The target is a bacterial putative ATP-dependent zinc protease domain-containing protein.

Target sequence: MPTNPNPPIVIGWLEKVAFPVWGIKRIVAKIDTGAKTSSIHAENIVEREDGQIEFDVVTSQSERKKDDKLVHIVTPYIRKTSVRSSSGRAQNRYVVKTVMTLGGVEKEIEITLSSRKKMLRRVLIGRTTLSGSFIVDVSQKHIA

Starting antibody Fv, numbered sequentially along each chain: VH: EVKLQESGPSLVKPSQTLSLTCSVTGDSITRNLWSWIRQFPGNRLEYMGFVDYDGKTYYNPSLKSRISITRDTSKNQYYLDLNSVTTEDTAVYYCANRLLKYWGQGTTVTVSS VL: DIELTQSPATLSVTPGNSVSISCRASQSLTQPNGVKLLFWYQQKSHESPRLLIKYASELESGIPSRFSGSGSGTDFTLSINSVETEDLAVYFCQQGYSAPWTFGGGTKLEIK

Modelled complex:
């Protein structure tokens, strides 16, 4: 049985997170207990022959869309799966590790790169990231 | 609407294991954290522990060596086992979500020989 | 363990009057981000507890507006404005700040 960890912190359904290894100080995330794994919108995804993957994460530095900043990331992937879209075309889905900071908690997480949907929120945080560390109150936002 | 219902025996002999089931309807148990709370004669409430989104558990240190909380996601149920009970474990036992908004009706368990 | 001390233990009131119930914590219940992890519950005879107030001052959906919560640090208050006969119950505070999560000893509200 697990030992009694530090108490999980309460967060809302919409929070600001950081990815310090990637140099991302602040990005809005939807906290989604309906999803098992976390995902992040990534652009320009390229698999390298050395087992690493390159991609860009879109961050905003202002409220204006034209001030969006791209952060370029090169990191090993943990898993690659080939999935079929509704059109029947095969595409790869990559899972990477990184460190997330949320509500003063720093946690190593697994996160899936999403390229095909325009996400209303660029980051979704799923149950495997939440477990052990967070309690979600769906009636709150930006409380962490 | 989320509903919780406790079930199990109402009488348990000292030194035995108290085993309770919470049946959850209206949501999948993987979407929340699920707790056991008990209320002693005289109204004192004690938070016993929870199981989280991924099956990890927290137990009140006062019960740690005796308590186990488990779940069965296919039945949408979670369980309490409390070992080596004494008469001091006589209480009403509640299941609830971790934020304590949804509660079961409670089940009275008496520990007596 | 964080101890919560409620006072008074028993309170008797005529309908229409207002009451306040105190909960004092042995340490601060405020997270670094300012969120206060203090909750209030109502328990009527033969019923399970019902959440009234979350985060010290936020009224739970569906709870009458005559209930309110206030406080900070270690001192918190549940207020019932213009008590109604249906408010006969035991009231508990609960802290969610530090494990194990503890409850106050309860305050019994009696209606005259």
């Amino acid at each position: 049985m697990p030992t009694n960890p530090n108490p999980p912190i309460v967060i809302g359904w919409l929070e600001k997170v950081a990815f310090p290894v990637w140099g991302i100080k602040r990005i809005v995330a939807k906290i989604d207990t309906g999803a098992k794994t976390s995902s992040i919108h990534a652009e320009n995804i390229v698999e390298r022959e050395d087992g690493q993957i390159e991609f860009d994460v879109v961050t905003s530095q202002s409220e204006r869309k034209k001030d969006d900043k791209l952060v370029h990331i090169v990191t090993p992937y943990i898993r690659k799966t080939s999935v079929r879209s509704s059109s029947g075309r095969a595409q790869n889905r990559y899972v990477v590790k990184t460190v997330m900071t949320l509500g003063g908690v720093e946690k190593e997480i697994e996160i899936t790169l999403s390229s095909r949907k325009k996400m209303l929120r660029r980051v979704l945080i799923g149950r495997t990231t939440l477990s052990g560390s967070f309690i979600v109150d769906v009636s709150q936002k930006h409380i962490a | 609407e989320v509903k919780l219902q406790e079930s199990g025996p109402s009488l348990v002999k000292p030194s035995q294991t108290l085993s309770l089931t919470c049946s959850v309807t209206g949501d999948s148990i993987t979407r929340n954290l699920w707790s056991w709370i008990r209320q002693f004669p005289g109204n004192r409430l004690e938070y016993m522990g929870f199981v989280d989104y991924d099956g990890k558990t927290y137990y009140n240190p006062s019960l740690k060596s005796r308590i186990s909380i488990t779940r069965d996601t296919s039945k949408n149920q979670y369980y309490l086992d409390l070992n080596s009970v004494t008469t001091e474990d006589t209480a009403v036992y509640y299941c609830a979500n971790r934020l304590l908004k949804y509660w079961g009706q409670g089940t009275t368990v008496t520990v007596s020989s | 363990d964080i101890e919560l001390t409620q006072s008074p233990a028993t309170l008797s009131v005529t309908p229409g009057n207002s009451v306040s119930i105190s909960c004092r914590a042995s340490q601060s219940l405020t997270q670094p981000n300012g969120v206060k992890l203090l909750f209030w519950y109502q328990q009527k005879s033969h019923e399970s507890p019902r959440l009234l107030i979350k985060y010290a001052s936020e009224l739970e959906s569906g709870i009458p507006s005559r209930f309110s919560g206030s406080g900070s640090g270690t001192d918190f208050t549940l207020s019932i404005n213009s008590v109604e006969t249906e408010d006969l119950a035991v009231y508990f505070c609960q802290q969610g700040y530090s494990a194990p999560w503890t409850f106050g000893g309860g305050t019994k509200l009696e209606i005259k």

All structures here are modeled, so every effect on binding is a prediction rather than a measurement.

## Variant 1

Does the heavy-chain R98G + light-chain Q31H + S98D variant lose affinity relative to the starting design? No, it gains substantial predicted affinity and becomes the template for further mutations.

In CDR-H3, glycine gives up most of arginine's contact with target I135, while heavy-chain Y53 gains contact there. Removing a long, charged side chain may suit this hydrophobic spot. Light-chain H31 and D98 only graze target I9 and P7, though neighboring A99 now meets P7. No single mutation can take the credit.

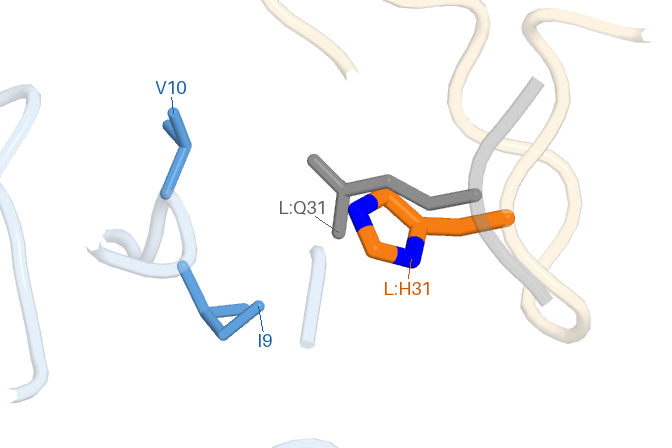
Light-chain Q31H beside target I9 and V10, with the old side chain gray, the new one orange and target residues blue. Only one of the repeated predictions is pictured each time, with dashes for its possible hydrogen bonds; the text follows the consensus of the predictions, so the two can differ.

## Variant 2

Is heavy-chain Y53I + Y59Q a stronger binder than the template, or a weaker one? A much weaker one, by prediction.

In CDR-H2, Y53 lies against target T33, R127, L130 and I135 and hydrogen-bonds to the V136 backbone. Isoleucine, shorter and lacking a hydroxyl, reaches only R127, L130 and S131, which probably matters. Q59 also loses a backbone hydrogen bond to target N4.

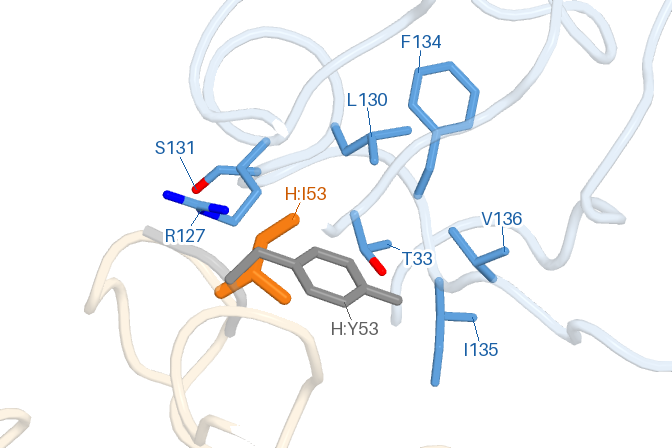
Heavy-chain Y53I among target T33, R127, L130, I135 and V136.

## Variant 3

Would heavy-chain R31T + D52Y + light-chain E58L bind less well than the template? Yes, far less well in the model, which cannot place it reliably.

In the template, heavy-chain R31 contacts target T33 and G34, D52 hydrogen-bonds to S131 and the G132 backbone, and light-chain E58 bonds to Q140. Tyrosine may crowd the first of those bonding sites, and leucine's side chain cannot hydrogen-bond.

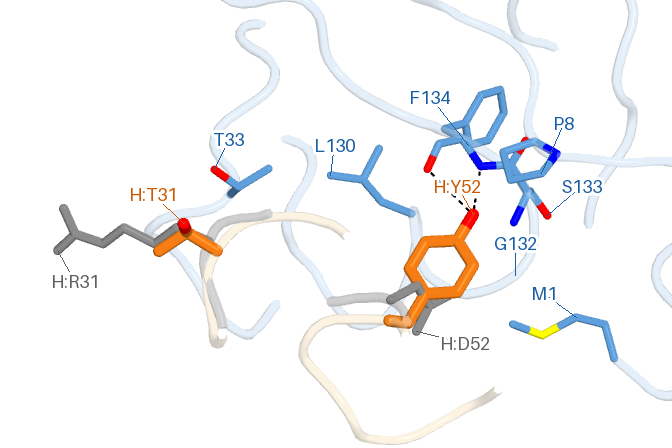
Heavy-chain D52Y and R31T near target T33, L130 and G132.

## Variant 4

After heavy-chain R31H + Y58S + light-chain K54H, does binding go down? No, predicted binding stays level, and the template stands.

In CDR-H1, H31 retains arginine's contacts, including a backbone hydrogen bond to target T33 that needs no particular side chain. Heavy-chain S58 trades packing against target N4 for a bond to its backbone, while light-chain framework H54 loses the bond to S139. These changes may offset each other.

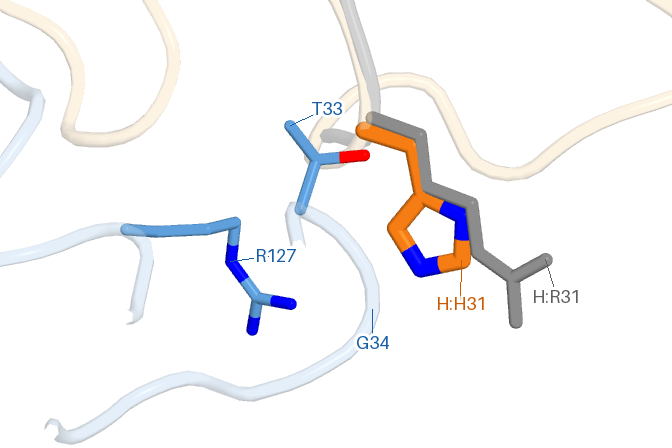
Heavy-chain R31H beside target T33, G34 and R127.

## Variant 5

True or false: heavy-chain D52S + Y58Q weakens the binder. True, predicted binding is much weaker.

S52 keeps the hydrogen bonds to target S131 and G132 but loses packing against S131, and Q58 shifts from target N4 to N6. Heavy-chain Y53 leaves target I135 and light-chain W101 leaves P8. New polar contacts elsewhere apparently cannot replace this hydrophobic packing.

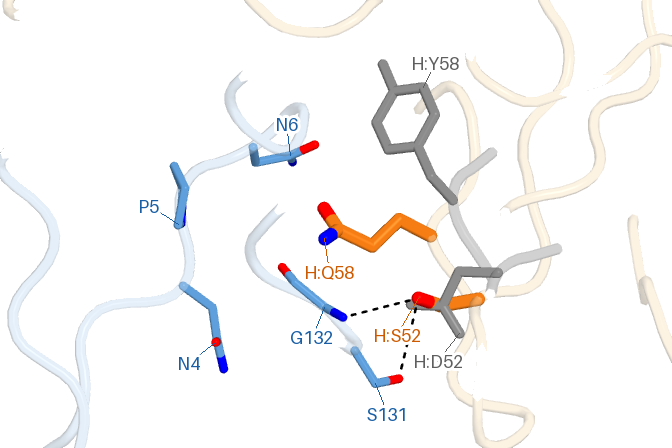
Heavy-chain Y58Q and D52S near target N4, N6, S131 and G132.

## Variant 6

Does light-chain V35R + G96L lose affinity? No, it gains predicted affinity and becomes the template.

In CDR-L1, arginine preserves valine's contact with target I143 and adds a hydrogen bond to Q140, plausibly because it combines a long hydrocarbon stem with a polar tip. In CDR-L3, L96 brushes target V10, where glycine had no stable contact. Either may contribute.

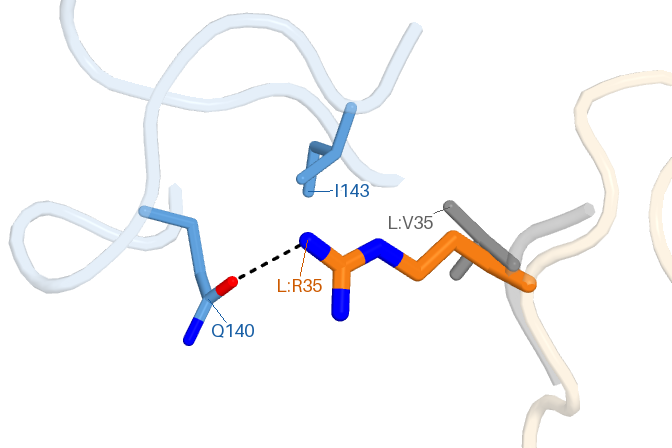
Light-chain V35R beside target Q140 and I143.

## Variant 7

Which better describes heavy-chain L33N + light-chain N33T + Y97H, stronger or weaker? Much weaker in the prediction.

Heavy-chain N33 still meets target I135, but puts a polar amide against a hydrophobic side chain. Light-chain T33 keeps the bond to the target I143 backbone and adds packing, while H97 loses a faint touch on P7. The contacts alone hardly explain so large a drop.

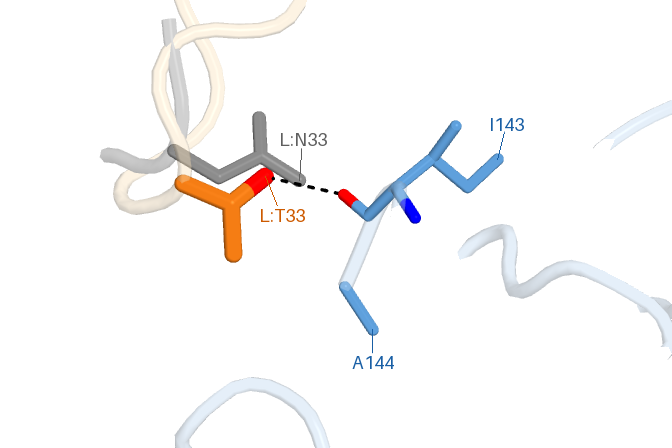
Light-chain N33T beside target I143 and A144.

## Variant 8

Would heavy-chain D52L + light-chain Y55L bind less well? Yes, it is predicted to bind far less well, with no dependable binding position.

Leucine's side chain can reproduce neither D52's hydrogen bonds to target S131 and G132 nor the bond from Y55, in CDR-L2, to target D137. Two polar anchors probably disappear together.

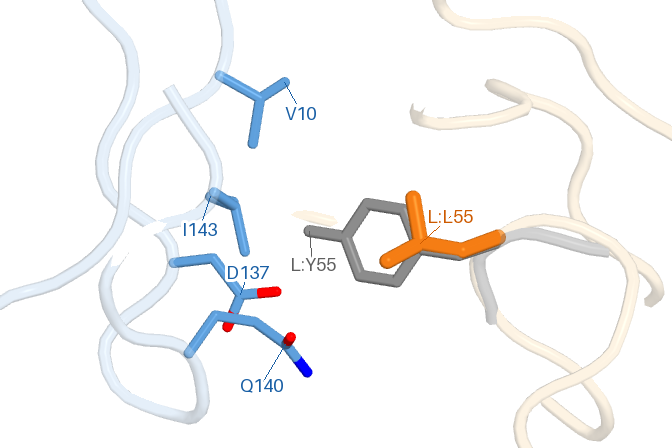
Light-chain Y55L, laid onto the template's pose, near target V10, D137, Q140 and I143.

## Variant 9

Does binding fall after heavy-chain L33E + D54Q + light-chain Y55S? Yes, predicted binding falls sharply, and the modeled placement is uncertain.

Glutamate would bring a charge to hydrophobic target I135, and serine is probably too short to replace Y55 against target D137 and Q140. Heavy-chain D54 only skims target R127, T128 and S131, making it a less obvious cause.

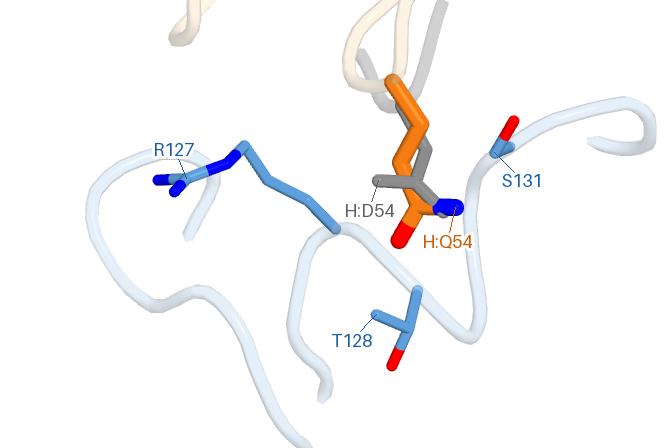
Heavy-chain D54Q near target R127, T128 and S131.

## Variant 10

True or false: heavy-chain K101E + light-chain A99L weakens the binder. False, it is predicted to be stronger and becomes the template.

In CDR-L3, leucine extends alanine's contact with target P7 to P8, a natural match for the nonpolar proline rings. In CDR-H3, E101 replaces a lysine without stable target contact and sits near target D137, normally an unfavorable pairing of negative charges. However, light-chain K54 gains a salt bridge to D137, which may compensate.

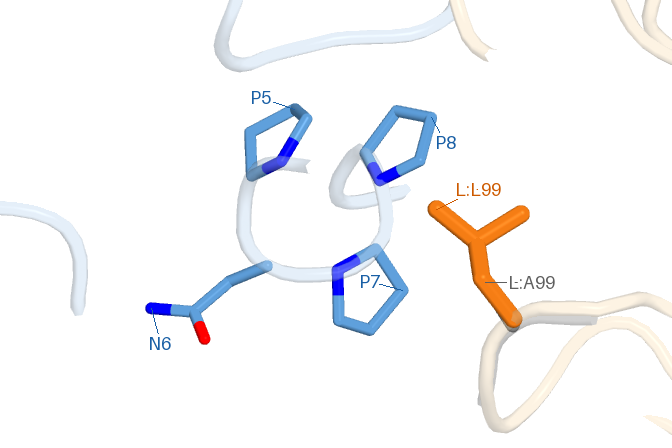
Light-chain A99L beside target P5, N6, P7 and P8.

## Variant 11

Does heavy-chain G98D + light-chain L99Y lose affinity? Yes, predicted affinity is lost.

Aspartate presses against target I135, which glycine hardly reaches, and tyrosine adds target N6 to the proline contacts. Yet heavy-chain L99 loses target V10. That loss, or a charge beside I135, may outweigh the extra contacts.

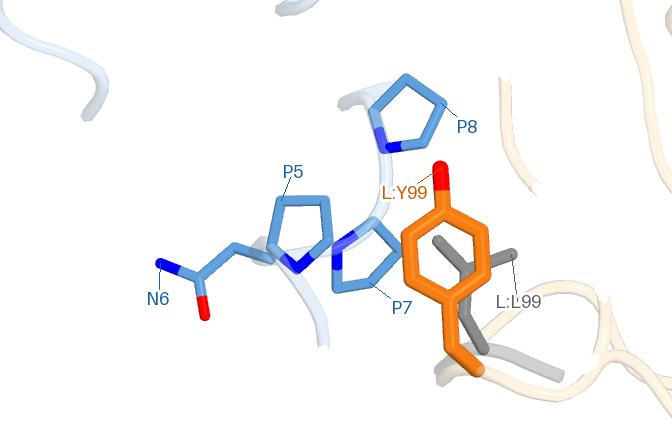
Light-chain L99Y beside target N6, P7 and P8.

## Variant 12

Is heavy-chain T30L + light-chain N33R stronger or weaker than the template? Neither; its computed binding is equivalent, and the template stays.

Leucine rests against target R127 as threonine does. Arginine keeps target A144 but drops the bond to the I143 backbone, while light-chain L99 gains a backbone bond to N4. Both mutated positions appear tolerant.

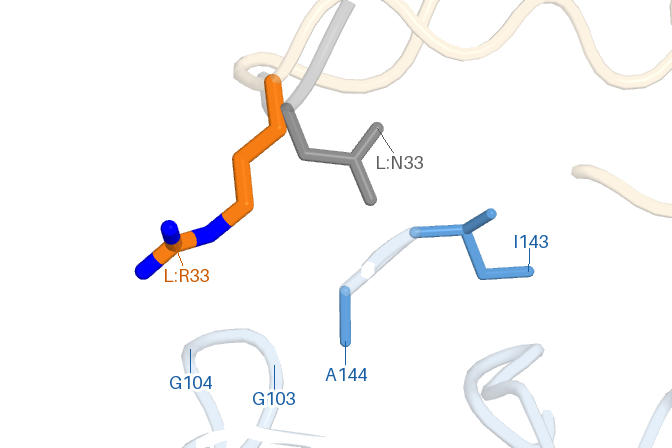
Light-chain N33R near target G103, I143 and A144.

## Variant 13

Would heavy-chain D52H + light-chain D98S bind less well? Yes, far less well by prediction.

Histidine bonds to the target G132 and F134 backbones but loses aspartate's bond to S131. Heavy-chain T30 leaves target R127, and light-chain L99 leaves P8. Since serine grazes target P7 just as D98 does, the bulkier histidine is the likelier cause.

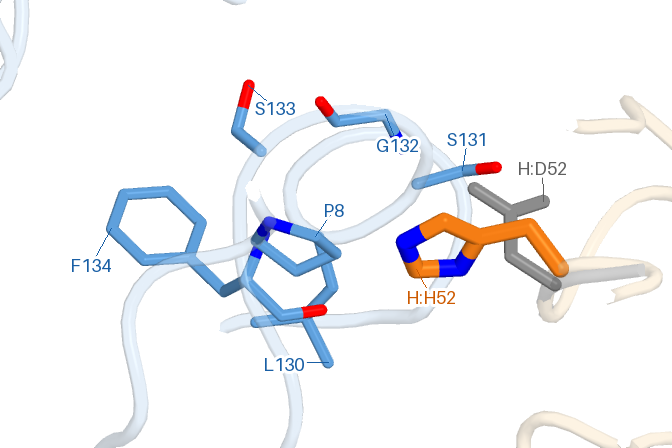
Heavy-chain D52H beside target S131, G132 and F134.

## Variant 14

Does binding drop with heavy-chain L99Y + light-chain R35G? Yes, it drops steeply in the model.

In CDR-H3, L99 spans target V10, I135 and D137. Tyrosine gains a hydrogen bond to D137 but loses V10, and glycine abandons both of R35's partners, target Q140 and I143. One new bond seems poor compensation.

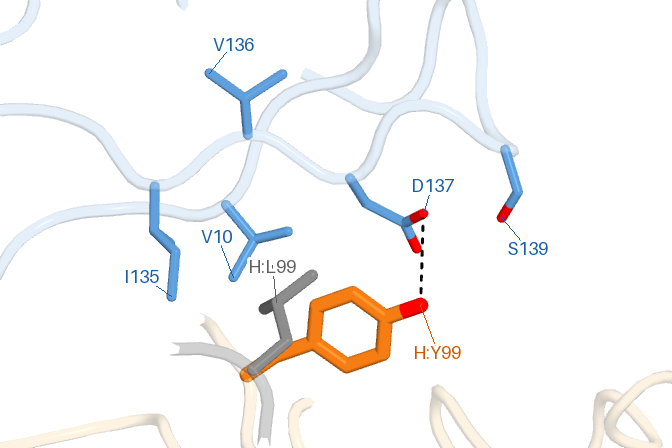
Heavy-chain L99Y near target V10, I135 and D137.

## Variant 15

True or false: heavy-chain Y58F + L99A weakens the binder. True, its predicted binding is weaker.

Phenylalanine brushes target N4 just as tyrosine does. Alanine, however, loses target V10 and D137 and scarcely reaches I135, so leucine's missing hydrophobic bulk is the probable reason.

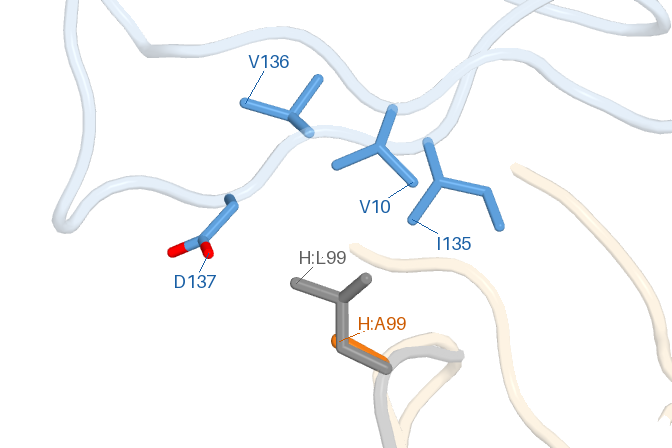
Heavy-chain L99A near target V10, I135 and D137.

## Variant 16

Does light-chain R35V + D98S + L99A lose affinity? Yes, modeled affinity declines.

All three restore starting residues. Valine keeps target I143 but loses the Q140 bond, alanine loses P8 despite gaining a backbone bond to N4, and serine still grazes P7. This supports the value of R35 and L99 without separating them.

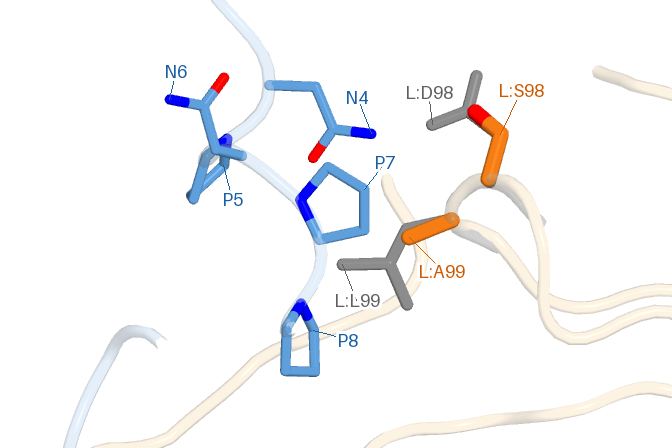
Light-chain L99A and D98S near target N4, P7 and P8.

## Variant 17

Is heavy-chain R31Q + L33Y + light-chain L99W stronger or weaker? It is predicted to be much weaker.

Q31 preserves the contacts with target T33 and G34. Y33 keeps target I135 and bonds to the F134 backbone, but heavy-chain Y53 loses I135 and heavy-chain L99 loses V10. Tryptophan holds neither target proline. The large rings may disturb the fit.

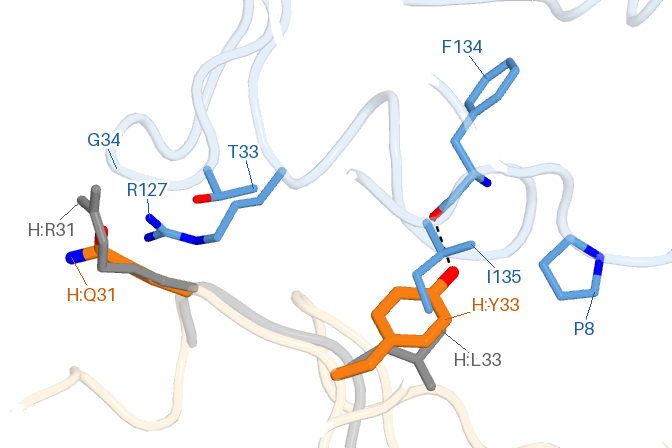
Heavy-chain R31Q and L33Y near target T33, G34, F134 and I135.

## What the predictions favor

Variant 10 is the best overall, with much stronger predicted binding than the start and a confidently modeled interface. It carries heavy-chain R98G + K101E and light-chain Q31H + V35R + G96L + S98D + A99L.

Final sequence: VH: EVKLQESGPSLVKPSQTLSLTCSVTGDSITRNLWSWIRQFPGNRLEYMGFVDYDGKTYYNPSLKSRISITRDTSKNQYYLDLNSVTTEDTAVYYCANGLLEYWGQGTTVTVSS VL: DIELTQSPATLSVTPGNSVSISCRASQSLTHPNGRKLLFWYQQKSHESPRLLIKYASELESGIPSRFSGSGSGTDFTLSINSVETEDLAVYFCQQLYDLPWTFGGGTKLEIK

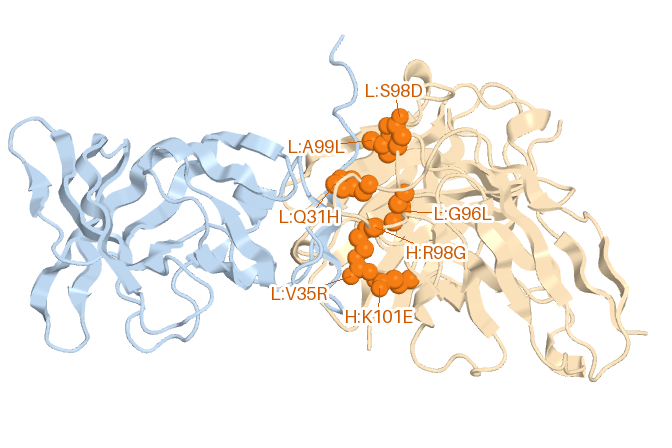
The final complex, with the target pale blue, the binder pale orange and side chains differing from the start as orange spheres.

The predictions favor hydrophobic cover for target I135 and V10, supplied by heavy-chain L33, Y53 and L99, with glycine at heavy-chain 98. Target P7 and P8 suit a medium-sized nonpolar side chain such as light-chain L99, with heavy-chain F50 and light-chain W101 also against P8.

The polar sites favor aspartate at heavy-chain 52 for target S131 and G132; every variant replacing it fares far worse. Target D137, S139 and Q140 suit the hydrogen-bonding side chains of light-chain R35, K54, Y55 and E58. Heavy-chain 30 and 31 and light-chain 33 appear more flexible.

Because mutations come in groups, these preferences remain inferences. The models argue against charged or small polar side chains beside target I135, aromatic rings in place of the interface leucines, and trading hydrophobic packing for an extra hydrogen bond.